# Editing a nanobody against an Arm DNA-binding domain-containing protein

The target is an Arm DNA-binding domain-containing protein from Ruegeria.

Target sequence: MFKLAKRAVEGLSIEAKEYLVWDRDMRGFGLRLYPSNKKTYPVQYRAGRRTRRITIGQHGVLTVEEARTQAKQPLGDVARVGPFR

Starting nanobody, numbered sequentially along the chain: QVQLQESGGGLVQAGESLRLSCAASGGTFSIKIMGWFRQAPGKEREFVASIRWSDGQTYAMDFVKGRFTISRDNSKNTLYLQMNSLKPEDTAVYYCAASRGKWFSEDAELYDYWGQGTQVTVSS

The two are predicted to dock like this:
Amino acid sequence: MFKLAKRAVEGLSIEAKEYLVWDRDMRGFGLRLYPSNKKTYPVQYRAGRRTRRITIGQHGVLTVEEARTQAKQPLGDVARVGPFR
Amino acid sequence: QVQLQESGGGLVQAGESLRLSCAASGGTFSIKIMGWFRQAPGKEREFVASIRWSDGQTYAMDFVKGRFTISRDNSKNTLYLQMNSLKPEDTAVYYCAASRGKWFSEDAELYDYWGQGTQVTVSS
Repeated sequence: MFKLAKRAVEGLSIEAKEYLVWDRDMRGFGLRLYPSNKKTYPVQYRAGRRTRRITIGQHGVLTVEEARTQAKQPLGDVARVGPFR
Repeated sequence: QVQLQESGGGLVQAGESLRLSCAASGGTFSIKIMGWFRQAPGKEREFVASIRWSDGQTYAMDFVKGRFTISRDNSKNTLYLQMNSLKPEDTAVYYCAASRGKWFSEDAELYDYWGQGTQVTVSS
């Protein structure tokens, strides 16, 4: 795990299979990199006994910092009110 | 009660196009995201694409890039899927789905409302 910053996000290499990188500082916030070079910002959290994953948006439409800021909503909602799904 | 009605399915030849529509009615102000899933015979339902109603941002699987376009008409509460260059592998029942949550998801369990489905059959 490492800090997801613009240089790190834009420096990741394409691989034959999609893969995930998780942010060191914000648990559950990450980057999903596709073989097409598409990059998306997942948020993963627990809802009861289930692990759920949503997508904040795509890199290029959002910056990494915009995505991190938005990720605070779903991660904050889970922490305050418990699993809502 | 939100109701979703798909239309536009049918039988086409490989390489042809279809446009699917999904009309939403009822308490539609609660809907934040609308999207399309598909289910081929013997397979699990899979996510295709979705659009967020507030800002028109889209989220789609890699396999649709360049061939399928999701769009909407806010004045008609209608979601569209333009499907070009159709292949036999695209044969499936296509379902319209809607979510009250504002975040994109490939997970069918996070979608609150579902249409009945429309059959798309692509022959070689």

Every structure and effect on binding described here is a computed prediction, presumably a reasonable guess, and none has been measured.

## Step 1: W103Y

Does W103Y, in the binder's CDR3 loop, leave predicted binding unchanged?

Result: No, predicted binding goes down.

W103 rests against target strand residues I54 and I56 and helix residues Q70, Q73 and P74. With tyrosine, the nanobody cannot be placed reliably on the target. The smaller ring may be unable to span strand and helix, and W103 stays.

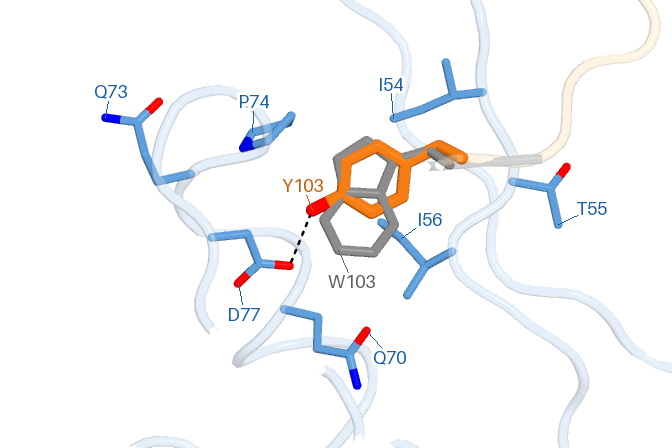
W103Y near target I54, I56, Q70, Q73 and P74, with the old side chain gray, the new one orange and target residues blue. These views use one predicted model apiece and draw its polar contacts as dashes; only those that persist from model to model count as bonds in the text.

## Step 2: G101F

G101F in CDR3: keep or toss, going by predicted binding?

Result: Toss; predicted binding worsens.

G101 only grazes target R85, and the phenylalanine variant has no dependable bound arrangement. The loop may need glycine's flexibility or lack room for a ring.

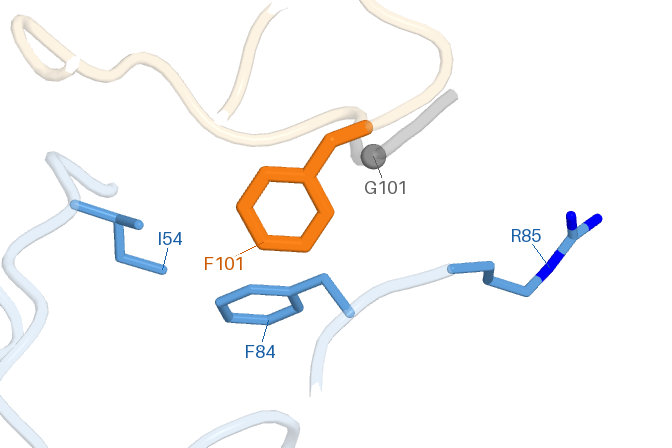
G101F beside target I54, F84 and R85.

## Step 3: Y59F

With Y59F in CDR2, would you expect a stronger or weaker binder?

Result: Stronger, as modelled.

Y59 touches target T55 and hydrogen-bonds to it. Phenylalanine gives up that bond but lies against both T40 and T55, suggesting that these strand threonines, with their methyl groups, suit a nonpolar ring. Elsewhere, binder D62 gains a hydrogen bond to the backbone of target S36, while binder L110 stops packing against target R85. Y59F joins the parent sequence, the best design so far, on which each following edit is made.

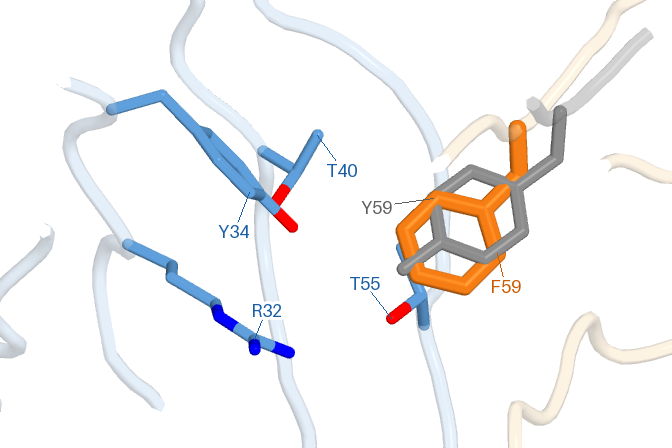
Y59F with target R32, Y34, T40 and T55.

## Step 4: F104Y

True or false: relative to the parent sequence, F104Y in CDR3 is predicted to favor binding.

Result: False; it is predicted to disfavor binding.

Either residue leans on target T55 and forms a backbone-to-backbone hydrogen bond with it. Tyrosine also reaches target I56, so the contacts do not explain the decline. F104 stays.

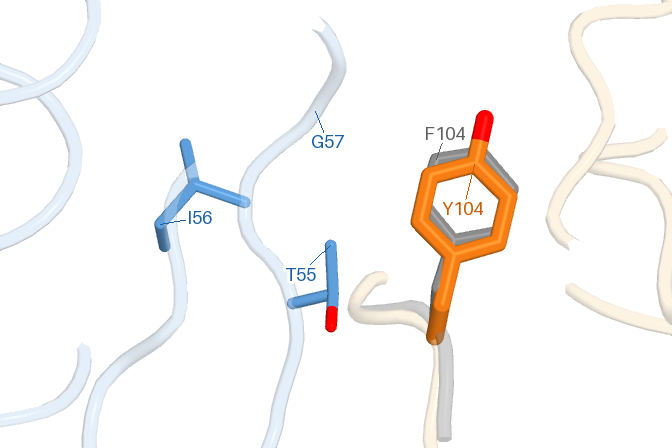
F104Y alongside target T55, I56 and G57.

## Step 5: L110Y

Does L110Y in CDR3 disrupt the modelled association with the target?

Result: No, association is predicted to be promoted.

Leucine's packing against target R52 gives way to a hydrogen bond from the Y110 backbone to target R85, and binder D112 gains a salt bridge with R85. Since these bonds do not use the tyrosine ring, it may help by shifting how the loop sits. L110Y is carried forward.

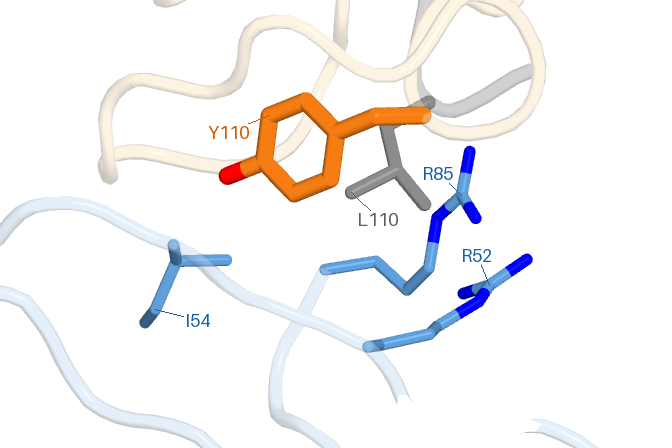
L110Y near target R52, I54 and R85.

## Step 6: F59W

Does F59W leave computed binding unchanged?

Result: No, computed binding falls sharply.

F59 fits against target T40 and T55, whereas tryptophan leaves the complex without a trustworthy structure. Its double ring is probably too bulky for this spot. F59 stays.

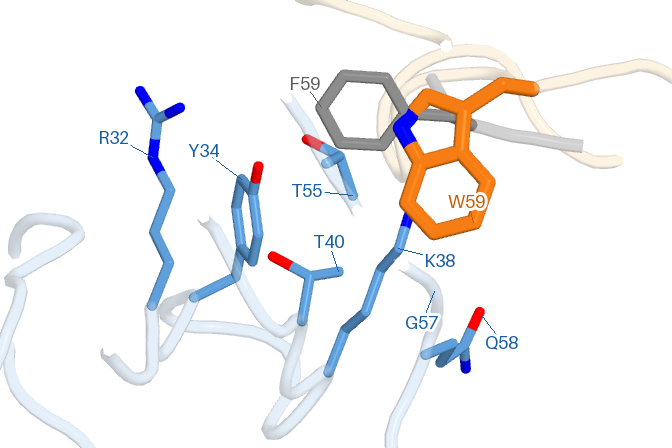
F59W amid target R32, Y34, K38, T40 and T55.

## Step 7: Y110K

Y110K: keep or toss, as far as predicted binding goes?

Result: Toss; binding is expected to worsen.

The backbone hydrogen bond to target R85 is replaced by a hydrogen bond to target Y45. Lysine also brings a positive charge close to target R52, and that repulsion plausibly outweighs the new bond.

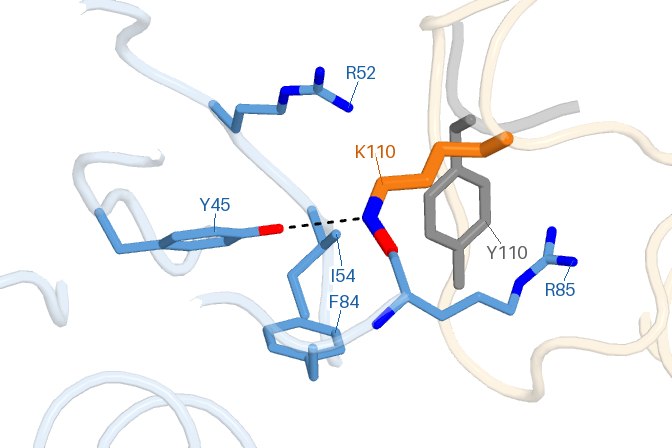
Y110K with target Y45, R52, F84 and R85.

## Step 8: K102Y

Would K102Y in CDR3 make a stronger or weaker predicted binder?

Result: Stronger, by the prediction.

K102 hydrogen-bonds to target Q73, while tyrosine makes no lasting contact with the target, so the contacts do not account for the gain. Removing a positive charge may help against this arginine-rich surface. K102Y enters the parent sequence.

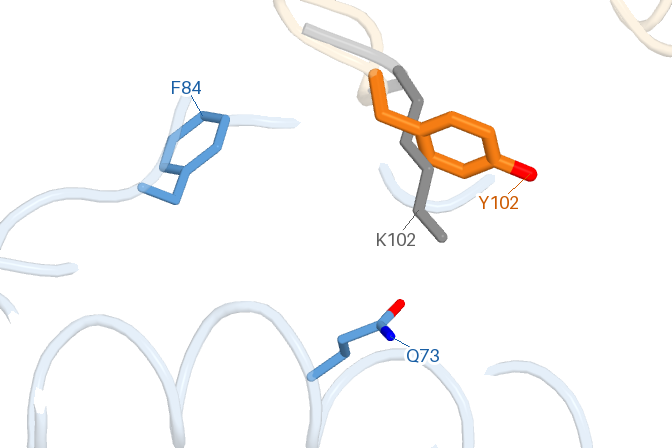
K102Y near target Q73 and F84.

## Step 9: E106L

True or false: E106L in CDR3 would improve on the parent sequence's predicted binding.

Result: False; it is predicted to disfavor binding heavily.

E106 forms a salt bridge with R32 on a target strand. Leucine has no charge to offer the arginine, and no convincing placement of the nanobody emerges. E106 is retained.

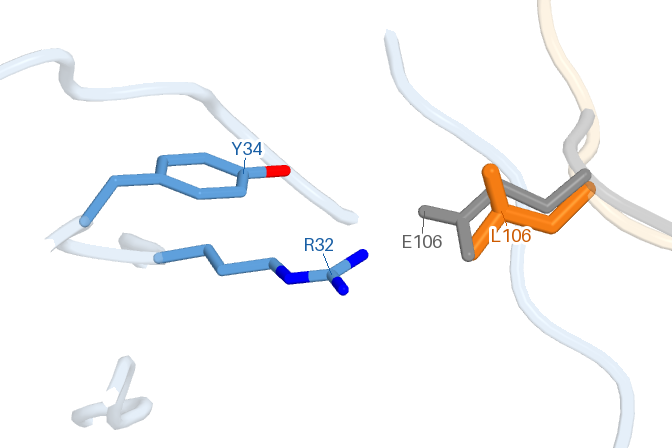
E106L laid onto the earlier design's pose, with target R32 and Y34.

## Step 10: E106G

Does E106G disrupt the predicted association?

Result: Yes, predicted association is severely disrupted.

Glycine removes the side chain that pairs with target R32, and the bound arrangement again becomes uncertain. Because both a tiny and a bulky replacement fare badly, the lost salt bridge is a likelier cause than crowding. The edit is dropped.

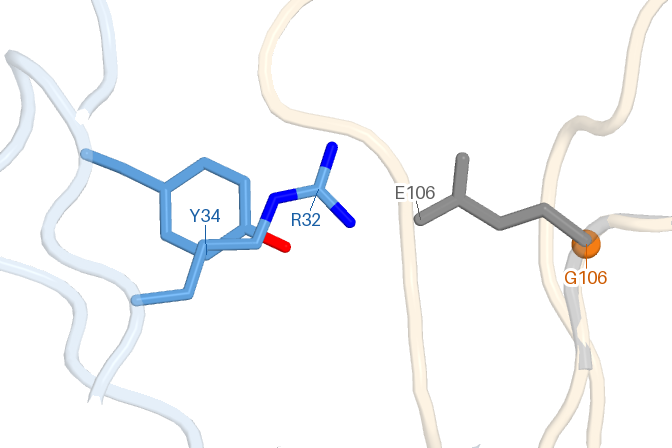
E106G overlaid on the earlier design's pose, beside target R32 and Y34.

## Step 11: E109D

Does E109D in CDR3 leave modelled binding unchanged?

Result: Yes, it is predicted to be about the same.

Aspartate is shorter than glutamate but keeps the salt bridges with target R50 and R52, whose long side chains can presumably adjust. With no clear gain, E109 stays.

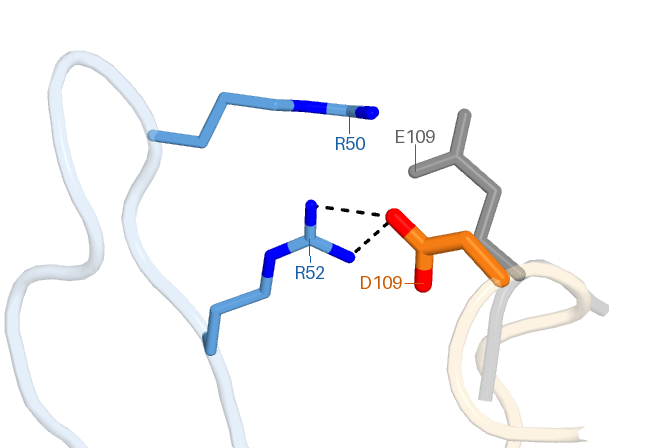
E109D with target R50 and R52.

## Step 12: Y102F

Y102F: keep or toss, judging by computed binding?

Result: Either; computed binding is essentially unaffected.

Neither ring holds a consistent contact with the target, so the hydroxyl appears dispensable. This fits the idea that losing lysine was what mattered in step 8. The parent sequence keeps Y102.

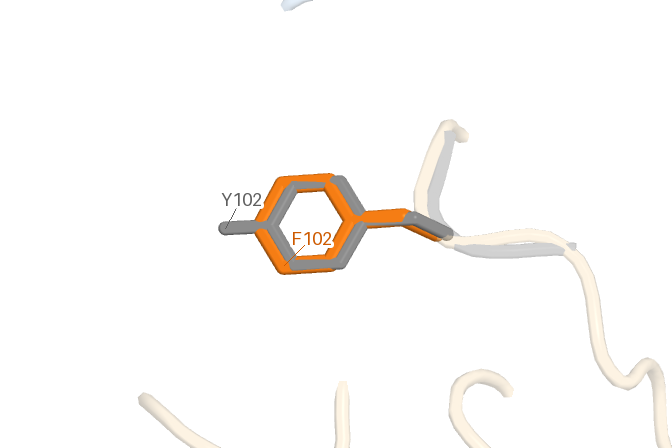
Y102F, with no target residue close enough to be drawn.

## Step 13: D107E

If D107E were made in CDR3, would you predict a stronger or weaker binder?

Result: Neither; predicted binding is comparable to before.

Glutamate preserves aspartate's salt bridge with target R52 and adds some packing against it, to no evident benefit. Either length seems to deliver the charge, and D107 remains.

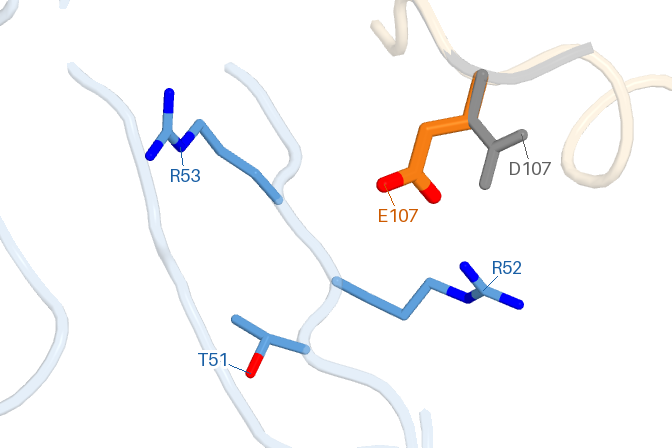
D107E next to target T51, R52 and R53.

## Step 14: R100K

True or false: relative to the parent sequence, R100K in CDR3 is expected to favor binding.

Result: False; predicted binding stays about level.

R100 sits near the like-charged target R85, while lysine makes no persistent contact. Easing that proximity brings no clear reward, which suggests the repulsion is mild. R100 stays.

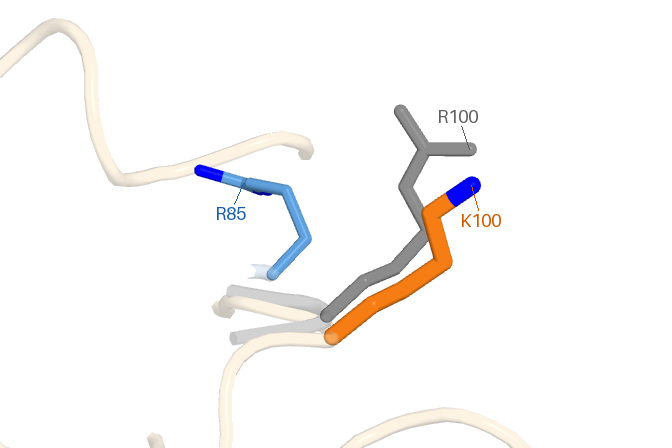
R100K near target R85.

## Step 15: E109Q

Does E109Q disrupt the computed association with the target?

Result: No, computed association is largely unaffected.

Neutral glutamine replaces the salt bridges to target R50 and R52 with hydrogen bonds. A polar partner apparently suffices here, a reminder that a salt bridge need not be essential. The parent sequence retains E109.

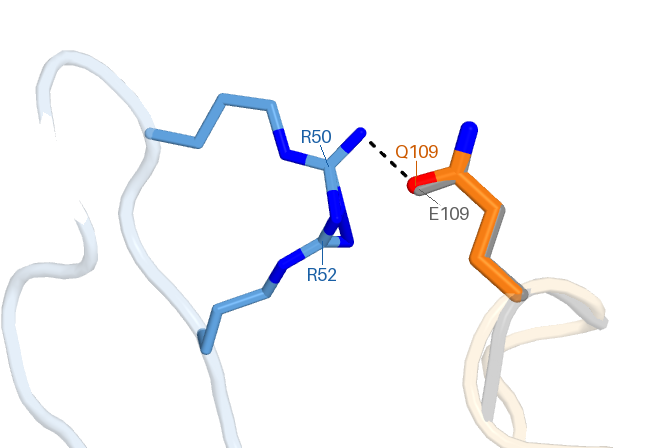
E109Q beside target R50 and R52.

## Step 16: F59Q

Does F59Q leave predicted binding where it is?

Result: No, predicted binding drops.

Glutamine hydrogen-bonds to target T55 but loses the ring's packing against T40 and T55. Elsewhere, binder D112 loses its salt bridge with target R85, and binder R100 is no longer close to that arginine. As with the original tyrosine, a hydrogen bond to T55 seems worth less than phenylalanine's nonpolar fit. F59 stays.

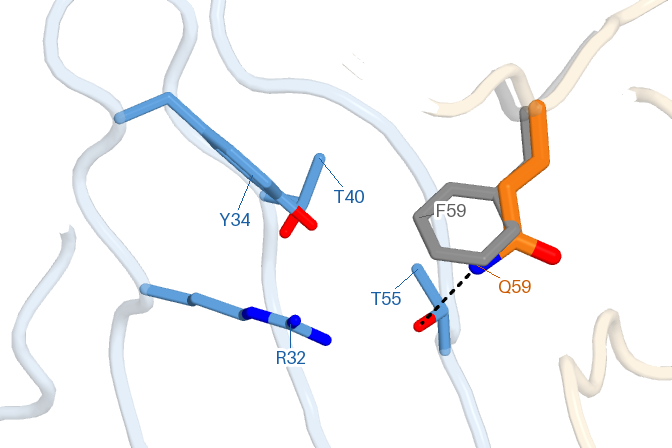
F59Q with target R32, Y34, T40 and T55.

## Step 17: E106I

E106I: keep or toss, in terms of modelled binding?

Result: Toss; modelled binding worsens greatly.

Branched, nonpolar isoleucine cannot replace the salt bridge with target R32. As with leucine and glycine, the nanobody has no reliable position on the target, which again points to the missing glutamate.

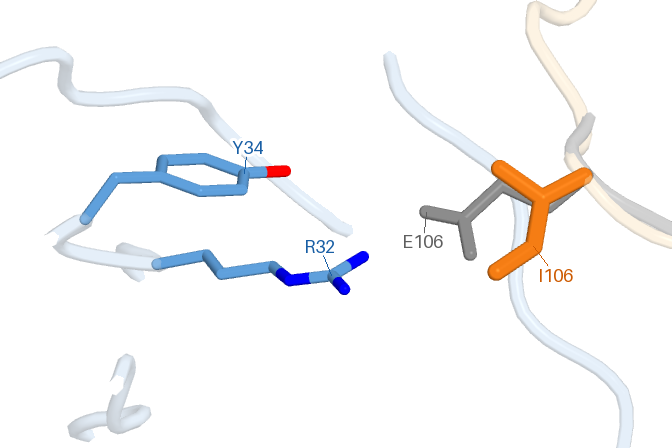
E106I placed on the earlier design's pose, with target R32 and Y34.

## The resulting design

The best design carries Y59F, K102Y and L110Y. It is predicted to bind far better than the starting nanobody, with moderate confidence in the modelled interface.

Final sequence: QVQLQESGGGLVQAGESLRLSCAASGGTFSIKIMGWFRQAPGKEREFVASIRWSDGQTFAMDFVKGRFTISRDNSKNTLYLQMNSLKPEDTAVYYCAASRGYWFSEDAEYYDYWGQGTQVTVSS

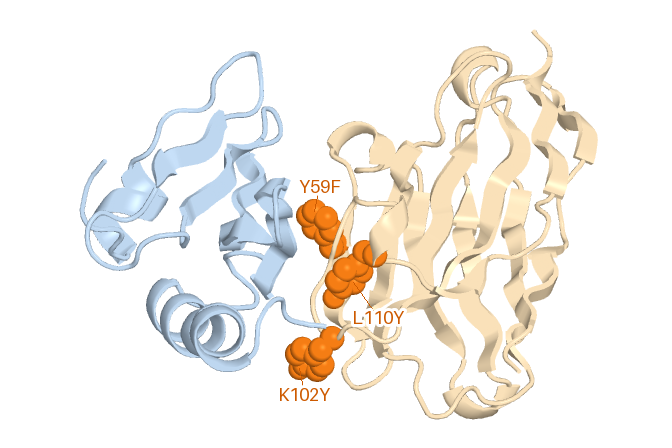
The whole final complex, with the target pale blue, the binder pale orange and side chains that differ from the start as orange spheres.

## What this target wants from a binder

The predictions favor well-fitted aromatic rings around the target's I54 to I56 strand. Binder W103 spans that strand and the nearby helix, F104 pairs with the backbone of target T55, and F59 covers target T40 and T55. Tyrosine does worse at each of these binder positions, as do glutamine and especially tryptophan at 59. Binder framework residues A60, D62 and K65 also meet the target between Y34 and K38, though no edit tests them.

Facing the target's arginines, the predictions favor acidic or polar side chains. The clearest preference is for binder E106 opposite target R32. Binder position 107 accepts either acid, and 109 accepts either acid or glutamine. Tyrosine is the preferred residue tried at binder position 110, and in the final model it rests on target F84 while binder D112 pairs with target R85. At binder position 102, tyrosine and phenylalanine serve about equally.

In the binder, the predictions argue against lysine at 102 or 110, phenylalanine in place of G101 and, most consistently, trading E106 for a residue that cannot pair with target R32.